# Designing a Minibinder against an Enterobacterales Phage Tail Protein

Target, phage tail protein (possibly a single domain of it): MKKLPLNVLYRLYKAEVGDTIDNTYVRLTGGWMTNDDRSVDNNGLLQIGPIYQFAFKDLSDGQYYQTSQAAKDVIVPDSFGYSVVRYKEPFSDPSNYPLSVNTCQYSTIAVSVAEYTEALEP

Starting binder: MKRRKRPWVELHFFISNGRASITIEFMHKGKERELSFSVSSKGKSMEDLKRIALRRLREYLRR

Structure prediction before any mutation:
């Protein structure tokens, strides 16, 4: 299992597609996942914020990787005295801990004008 | 780096562990836009994944 320190992943997260970080990692496409559900643990706590997922190519081994991390806003309900932790950008924890990156297969499909027009029809 | 020359859509598939992460890049209202989501890839061909992506884009473009 490959892991990279968060400070590398943060720079990849902020990079434009095609940028190379540390002459080693090439940022590929990614984005905020369309997950609007709030998550509650078995104790009824923890709200998981939106998840950012992106891919990159590691030039040192020639493989594609993807990783993800949530930005989160944690609401800790108690006797009506709520505590709210501010949203933290994904990959930004100052502890710089290593996070897992998973190998993946990457494919692209360009969509013709006709197929694009079909996507607009009922 | 390719530049867009007319309205078109590009689908990106990242497949791992029975999941497909899909990013749709497209032009909408004069701006480059993207949509990202994840679906199960189990039992699905690339043609199936393409159809899923285009359906999601159609839903977005309707509202």
């Amino acid at each position: 299992m490959k892991k990279l320190p968060l400070n590398v992943l943060y720079r990849l997260y902020k990079a434009e597609v095609g940028d190379t970080i540390d002459n080693t990692y090439v940022r590929l496409t990614g984005g905020w996942m369309t997950n609007d559900d709030r998550s509650v643990d078995n104790n009824g706590l923890l709200q998981i914020g939106p998840i950012y997922q992106f891919a990159f190519k590691d030039l040192s081994d020639g493989q594609y990787y993807q990783t993800s991390q949530a930005a989160k806003d944690v609401i800790v309900p108690d006797s009506f005295g709520y505590s709210v932790v501010r949203y933290k950008e994904p990959f930004s924890d100052p502890s710089n801990y290593p996070l897992s990156v998973n190998t993946c297969q990457y494919s692209t499909i360009a969509v013709s004008v006709a197929e694009y027009t079909e996507a607009l029809e009922p | 780096m390719k530049r867009r020359k007319r309205p078109w859509v590009e689908l990106h598939f990242f497949i791992s562990n029975g999941r497909a992460s899909i990013t749709i890049e497209f032009m909408h209202k004069g701006k480059e836009r993207e949509l990202s989501f994840s679906v199960s890839s189990k039992g699905k061909s690339m043609e199936d994944l393409k159809r899923i992506a285009l359906r999601r884009l159609r839903e977005y473009l309707r509202r």

Structures and outcomes alike are computed here: every effect on binding comes from a structure prediction model, not from a laboratory test.

## H12D

Q: Does H12D, on the binder's first strand, improve predicted complementarity at the interface with the target?

A: No, predicted binding worsens, and by a wide margin. In the parent, which is the starting design, H12 packs against the target's T29, Y106 and T108 and hydrogen-bonds to Y106. With D12, the model no longer places the residue with confidence. A likely reason is that a small, negatively charged side chain cannot replace histidine's ring against Y106. The parent stays as it is.

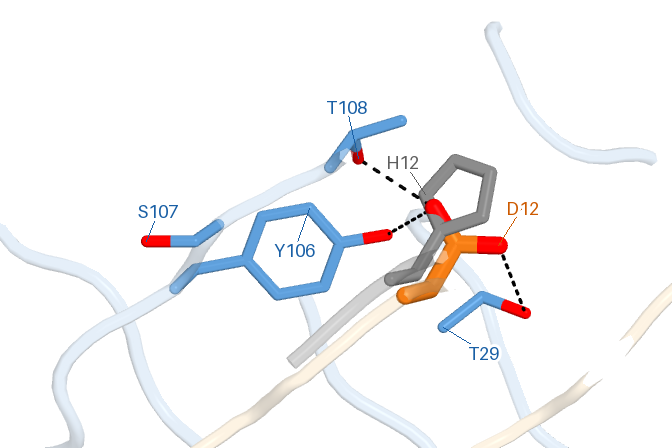
Close-up of H12D with the target's T29, Y106, S107 and T108; the old side chain is gray, the new one orange and the target's residues blue. Only one of the repeated predictions is pictured each time, with dashes for its possible hydrogen bonds; some don't hold up in repeat predictions, and the text doesn't count them.

## I15Y

Q: Following I15Y, near the end of the same strand, how does the binder compare with the parent in its predicted binding to the target?

A: It is predicted to bind worse than the parent. I15 pairs backbone to backbone with the target's Q105, and Y15 keeps that pairing. The tyrosine even adds packing on Q105 and a hydrogen bond to the target's S107, while the binder's M46 gains packing on I109. The contacts therefore don't explain the loss; they would suggest the opposite. The mutation is not carried forward.

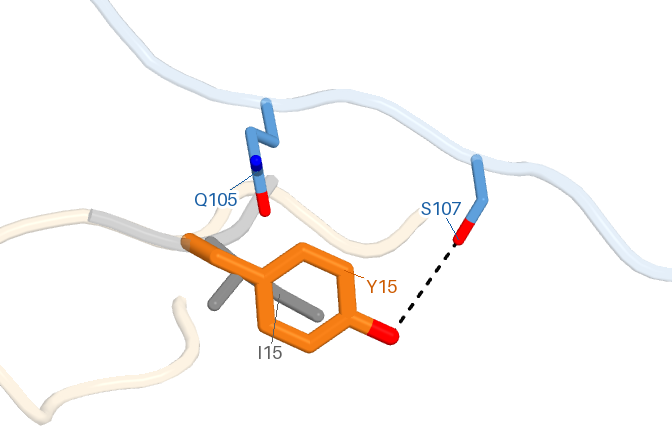
Close-up of I15Y with the target's Q105 and S107.

## K50L

Q: Tell me plainly whether K50L, on the binder's helix, helps or harms the predicted binding.

A: Harms, severely, according to the model. K50 packs on the target's I109 and forms a salt bridge with the target's E115. Leucine has no charge to offer E115, and the model finds no reliable position for it. Losing the charge partner is the probable cause, since a greasy side chain leaves that glutamate unanswered. The parent keeps its lysine.

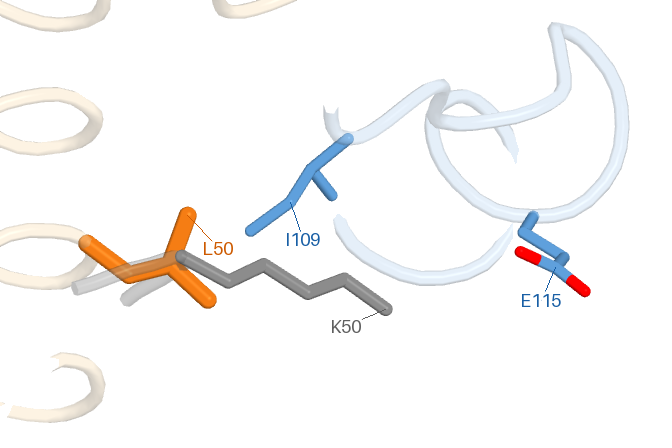
Close-up of K50L with the target's I109 and E115.

## L11K/I15K

Q: Does L11K/I15K, which puts two lysines on the first strand, improve predicted complementarity at the interface with the target?

A: No, predicted binding worsens greatly. In the parent, L11 pairs with the target's I109 through the backbone and packs on I109 and V111, while I15 pairs with Q105. Neither lysine is placed with any confidence. A positive charge probably sits poorly against the nonpolar I109 and V111, though the two mutations came together and their shares can't be separated. Neither is kept.

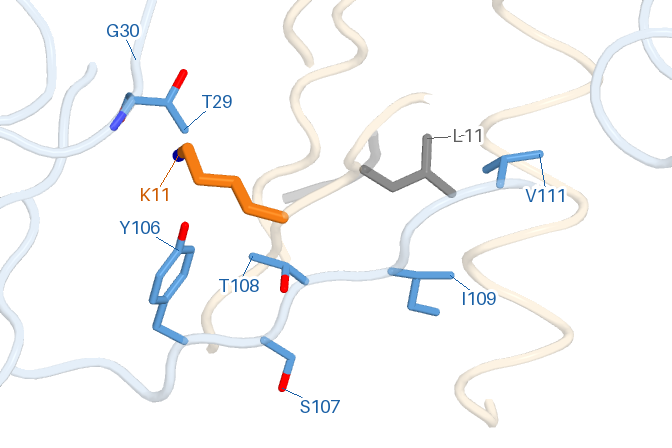
Close-up of L11K, laid onto the earlier design's pose, with the target's T29, G30, Y106, S107, T108, I109 and V111.

## L11V

Q: Following L11V, how does the binder compare with the parent in its predicted binding to the target?

A: It is predicted to bind far worse than the parent. V11 keeps the backbone pairing with the target's I109 and the packing on it, and its backbone gains a hydrogen bond to T108. It loses the packing on V111. Nearby, the binder's H12 no longer packs on T108, nor F13 on S107. Valine is also nonpolar but smaller, so it may simply fill this spot less well. The parent retains L11.

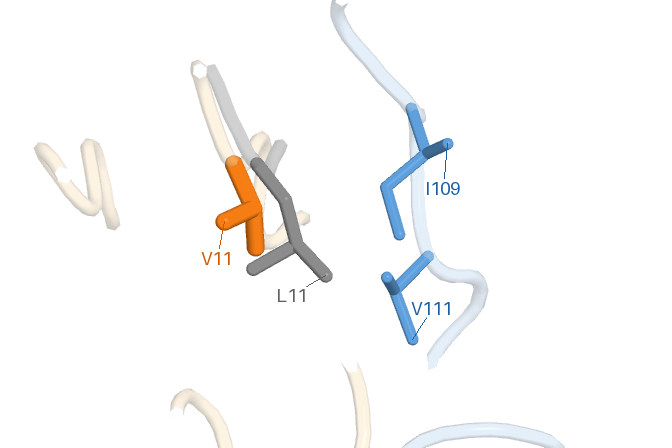
Close-up of L11V with the target's I109 and V111.

## L11V/S36I/L61W

Q: Tell me plainly whether L11V/S36I/L61W helps or harms the predicted binding.

A: Harms, though the predicted loss is smaller than for L11V alone. V11 again keeps I109 but gives up V111. On the third strand, I36 holds S36's backbone bonds to the target's T34 and its packing on G31 and M33, and adds G30. On the helix, W61 packs on the target's L120 just as L61 did. One or both of the added mutations may soften the damage from V11, but the trial can't say which. The parent is unchanged.

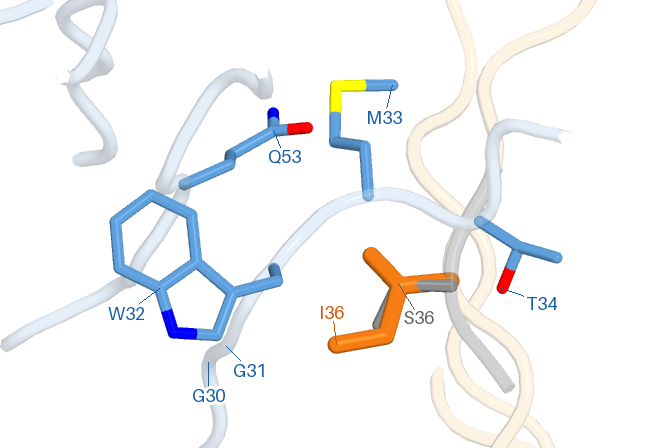
Close-up of S36I with the target's G30, G31, W32, M33, T34 and Q53.

## P7Q/F13Y

Q: Does P7Q/F13Y, one mutation in the loop before the first strand and one within it, improve predicted complementarity at the interface with the target?

A: No, predicted binding worsens by a large margin. P7 makes only marginal contact with the target's V113 and Y116, and Q7 only marginal contact with A110 and V111. Y13 keeps F13's backbone pairing with S107 and its packing on I109, but no longer packs on S107. The binder's L11 and K50 also lose their packing on I109, while H12 and F14 pick up new contacts. Tyrosine's added polar group may be unwelcome beside I109, but the two mutations are not separated. Neither enters the parent.

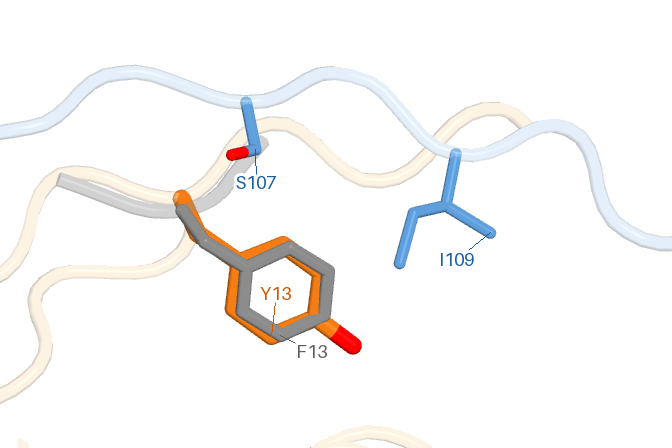
Close-up of F13Y with the target's S107 and I109.

## V9I

Q: Following V9I, at the start of the first strand, how does the binder compare with the parent in its predicted binding to the target?

A: It is predicted to bind better than the parent. The listed contacts are the same before and after: backbone pairing with the target's V111, and packing on V111 and Y116. Isoleucine is slightly larger than valine and just as nonpolar, so it probably covers more of the same greasy surface. V9I is carried forward, and the parent now has I9.

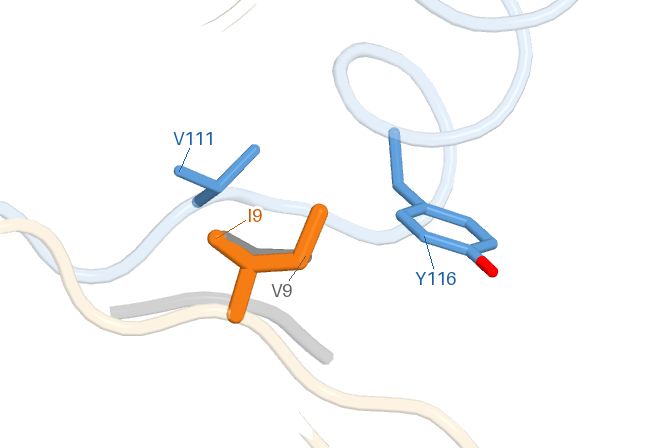
Close-up of V9I with the target's V111 and Y116.

## T23V/M46E

Q: Tell me plainly whether T23V/M46E, on the second strand and the helix, helps or harms the predicted binding.

A: Helps, according to the model. T23 packs on the target's T29; V23 does so too and reaches G30. M46 only grazes the target's S107, whereas E46 packs on I109. Elsewhere the changes are mixed: H12 gains a hydrogen bond to T108 and F14 gains packing on Q53 and F54, but L11, H12 and F13 each lose a packing contact. The new contacts at both positions may contribute, and neither mutation can claim the gain alone. Both join the parent.

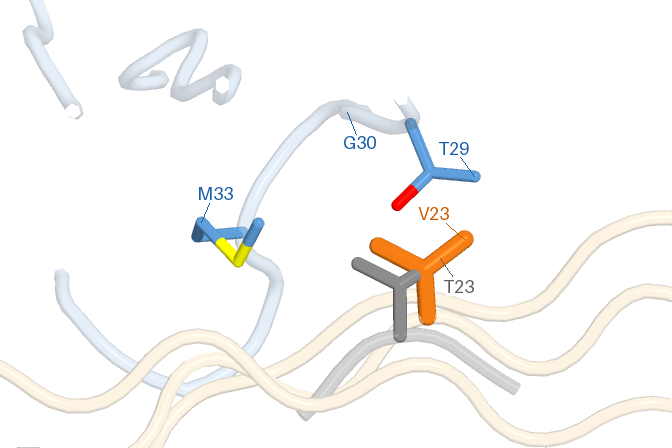
Close-up of T23V with the target's T29, G30 and M33.

## I15Y on the new parent

Q: Does I15Y, now tried beside I9, V23 and E46, improve predicted complementarity at the interface with the target?

A: No, predicted binding is about unchanged. Y15 keeps the backbone pairing with the target's Q105 and adds packing on it. Around it, contacts are traded: H12 packs on Y106 again but loses its hydrogen bond to T108, and F14 regains T29 while giving up Q53 and F54. These exchanges may roughly cancel. The same mutation was predicted to hurt the starting design, so its effect depends on its surroundings. The parent keeps I15.

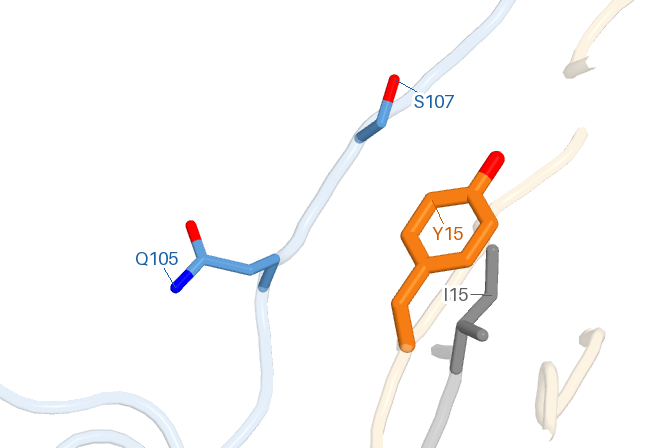
Close-up of I15Y with the target's Q105 and S107.

## R4K/I15Y/E34S

Q: Following R4K/I15Y/E34S, how does the binder compare with the parent in its predicted binding to the target?

A: It is predicted to bind better than the parent. Y15 makes the same contacts with Q105 as in the previous trial, where it brought no clear change alone. Residue 4, in the leading loop, has no steady target contact as arginine or lysine. On the third strand, E34 only brushes the target's G30 and G31, and S34 has no steady contact. The contacts don't explain why the set does better, so the credit stays shared. All three mutations are carried forward.

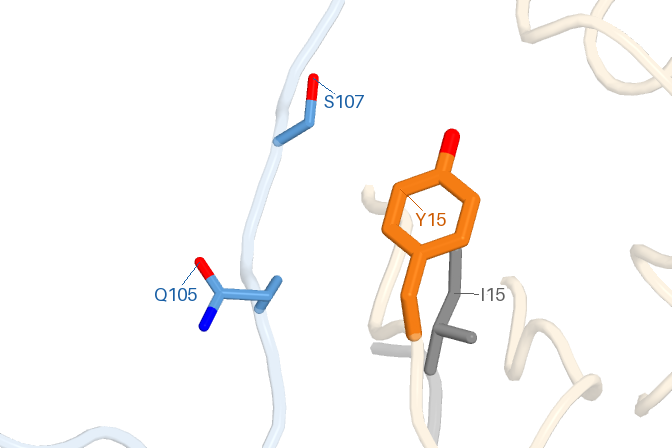
Close-up of I15Y with the target's Q105 and S107.

## P7M/L11D

Q: Tell me plainly whether P7M/L11D helps or harms the predicted binding.

A: Harms, by a large margin in the model. M7 packs on the target's Y116, where P7 packed on V113. D11 keeps the backbone pairing with I109 but loses leucine's packing on V111. Further off, S16 loses C104, and L54 and R58 both lose Y116. A charged aspartate is probably a poor neighbor for the nonpolar V111, although P7M may share the blame. The parent keeps P7 and L11.

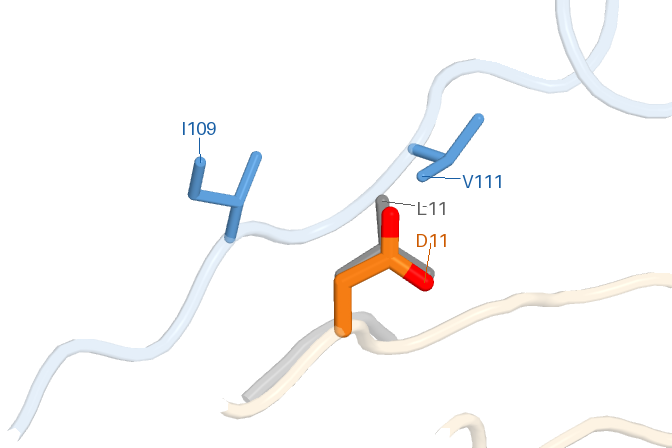
Close-up of L11D with the target's I109 and V111.

## M1L/S34Q

Q: Does M1L/S34Q improve predicted complementarity at the interface with the target?

A: No, predicted binding is about unchanged. Residue 1 has no steady target contact before or after. S34 has none either, while the longer Q34 forms a side-chain hydrogen bond to the backbone of the target's G30. That extra bond brings no visible gain, perhaps because polar groups at an interface give up water to form it. Neither mutation is adopted.

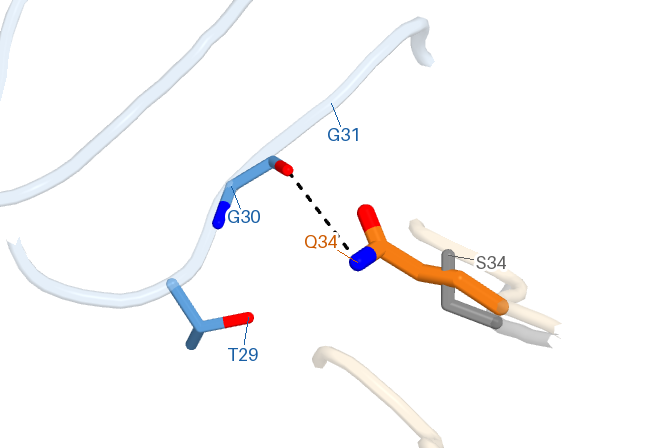
Close-up of S34Q with the target's T29, G30 and G31.

## L11Y/S16T/K50G

Q: Following L11Y/S16T/K50G, how does the binder compare with the parent in its predicted binding to the target?

A: It is predicted to bind worse than the parent. Y11 keeps the pairing with I109 and the packing on V111, and its backbone gains a bond to T108. T16 keeps S16's hydrogen bond to the backbone of T103 and its packing on C104. G50, however, has no side chain to reach the target, so the salt bridge with E115 disappears. That is the clearest loss and a plausible cause, but the trial doesn't isolate it. The parent stands.

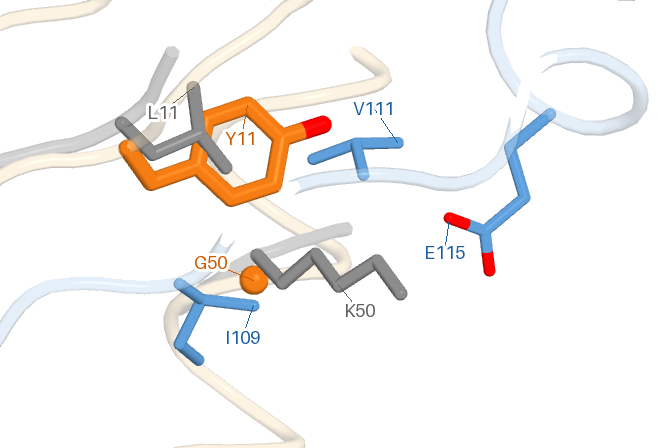
Close-up of L11Y and K50G with the target's I109, V111 and E115.

## L11K/R58K/L61K

Q: Tell me plainly whether L11K/R58K/L61K, one mutation on the first strand and two on the helix, helps or harms the predicted binding.

A: Harms, and heavily, in the model. L11 pairs with I109 and packs on V111, R58 packs on the target's Y116 and L120, and L61 lies only at the edge of Y116. None of the three lysines is positioned reliably. Placing charge where L11 meets nonpolar V111 is a likely problem, but the trial can't divide the loss. The parent is kept.

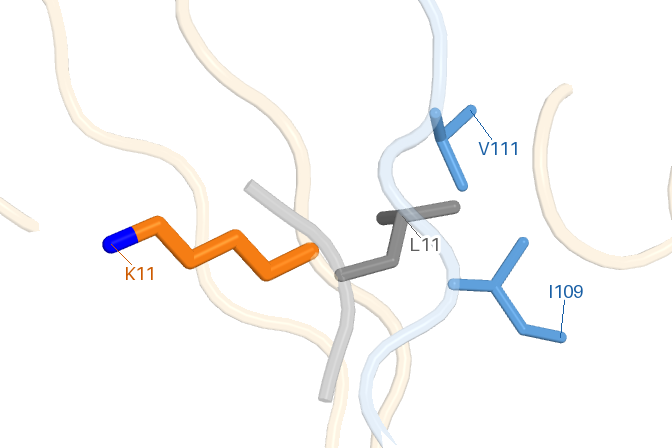
Close-up of L11K with the target's I109 and V111.

## F14M/E25R/L54I

Q: Does F14M/E25R/L54I improve predicted complementarity at the interface with the target?

A: No, predicted binding worsens sharply. F14 packs on the target's T29, A55, Q66, C104 and Y106; M14 keeps only A55 and Y106 and adds F54. E25's hydrogen bond to T29 is gone with R25. On the helix, I54 keeps V111 and Y116 but exchanges L120 for A119. Methionine lacks the aromatic ring that covers so many neighbors, which may matter most, though three mutations changed at once. None is retained.

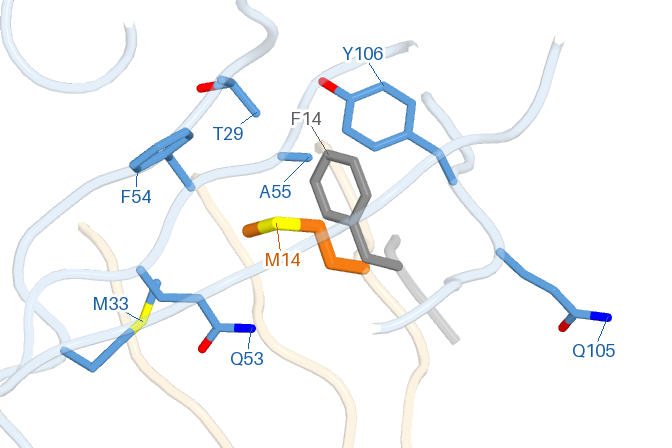
Close-up of F14M with the target's T29, M33, Q53, F54, A55, Q105 and Y106.

## H12A/Y15N

Q: Following H12A/Y15N, how does the binder compare with the parent in its predicted binding to the target?

A: It is predicted to bind far worse than the parent. A12 still packs on T29 and Y106 but can't make H12's hydrogen bond to Y106. N15 keeps the backbone pairing with Q105 and loses the packing on it. The binder's I9 also loses its backbone pairing with V111. Both new side chains are smaller, which may leave the strand less firmly held, but the two effects can't be told apart. The parent keeps H12 and Y15.

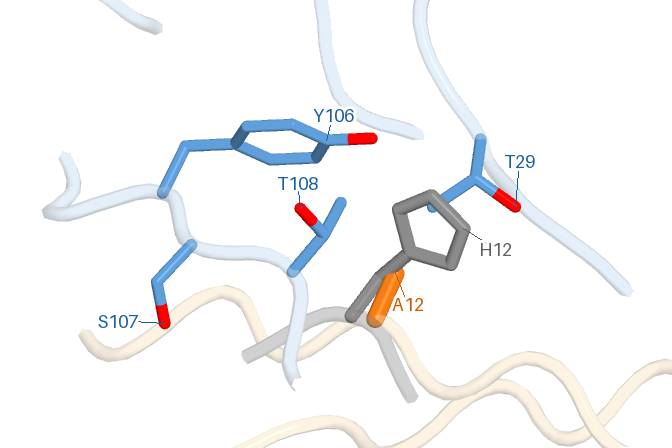
Close-up of H12A with the target's T29, Y106, S107 and T108.

## F13R/Y15F/E46V

Q: Tell me plainly whether F13R/Y15F/E46V helps or harms the predicted binding.

A: Harms, by a wide margin, and the predicted pose shifts. R13 keeps the pairing with S107 and the packing on I109, and adds a hydrogen bond to S107. F15 keeps Y15's contacts with Q105. V46 still packs on I109 but loses E46's hydrogen bond to S107. I9 also loses its pairing with V111, and S16 its bond to the backbone of T103. Arginine's charge beside nonpolar I109 may be part of the problem, with the credit for the loss undivided. The parent stays.

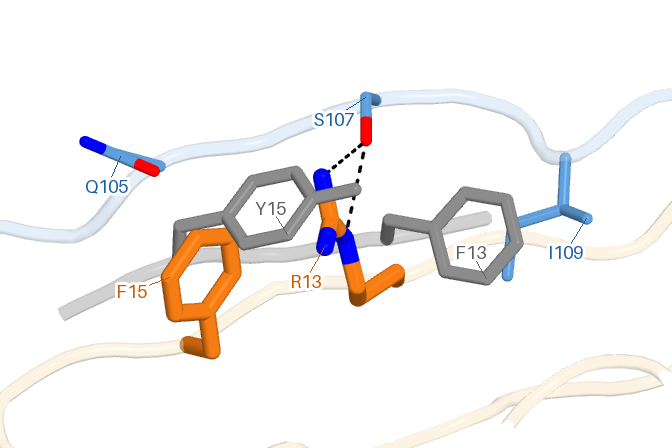
Close-up of F13R and Y15F with the target's Q105, S107 and I109.

## The best design

The parent left standing is the best design overall, and it is predicted to bind far better than the starting one. It carries R4K, V9I, I15Y, T23V, E34S and M46E.

Final binder: MKRKKRPWIELHFFYSNGRASIVIEFMHKGKERSLSFSVSSKGKSEEDLKRIALRRLREYLRR

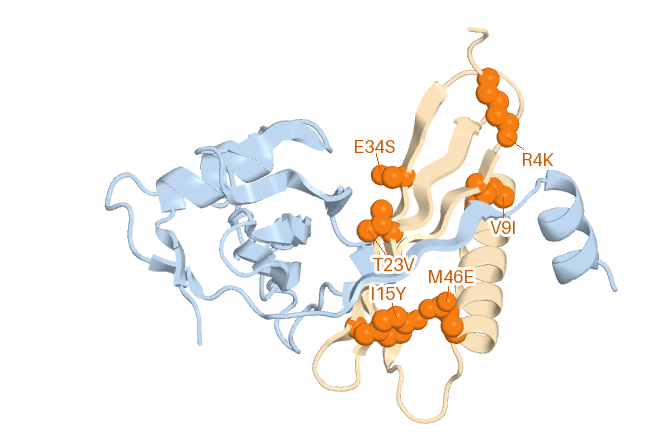
The whole final complex, with the target in pale blue, the binder in pale orange and the side chains that differ from the start as orange spheres.

## What this target wants from a binder

The predictions favor a first strand that pairs with the target's backbone at V111, I109, S107 and Q105, through binder positions 9, 11, 13 and 15. Pairing alone is not enough, because several poor variants keep it.

Position 9 favors a bulky aliphatic side chain, with isoleucine ahead of valine. Position 11 favors leucine: valine alone is predicted to be much worse, and lysine, aspartate and tyrosine appear only in losing combinations. Position 12 favors histidine, which meets T29 and Y106; aspartate fails alone, and alanine fails alongside Y15N. Phenylalanine looks best kept at 13 and 14, although every alternative there was tried with other mutations. Position 15 depends on context: tyrosine is unfavorable in the starting design, neutral later, and part of a winning set.

On the helix, K50 answers the target's E115. Leucine there is predicted to be very harmful, and glycine belongs to a losing set. Glutamate at 46 and valine at 23 are favored as a pair.

Above all, the predictions advise against placing charge where the first strand meets I109 and V111, against shrinking the side chains that pack there, and against leaving E115 without a positive partner. They also caution that an added hydrogen bond, as with S34Q, need not bring a gain.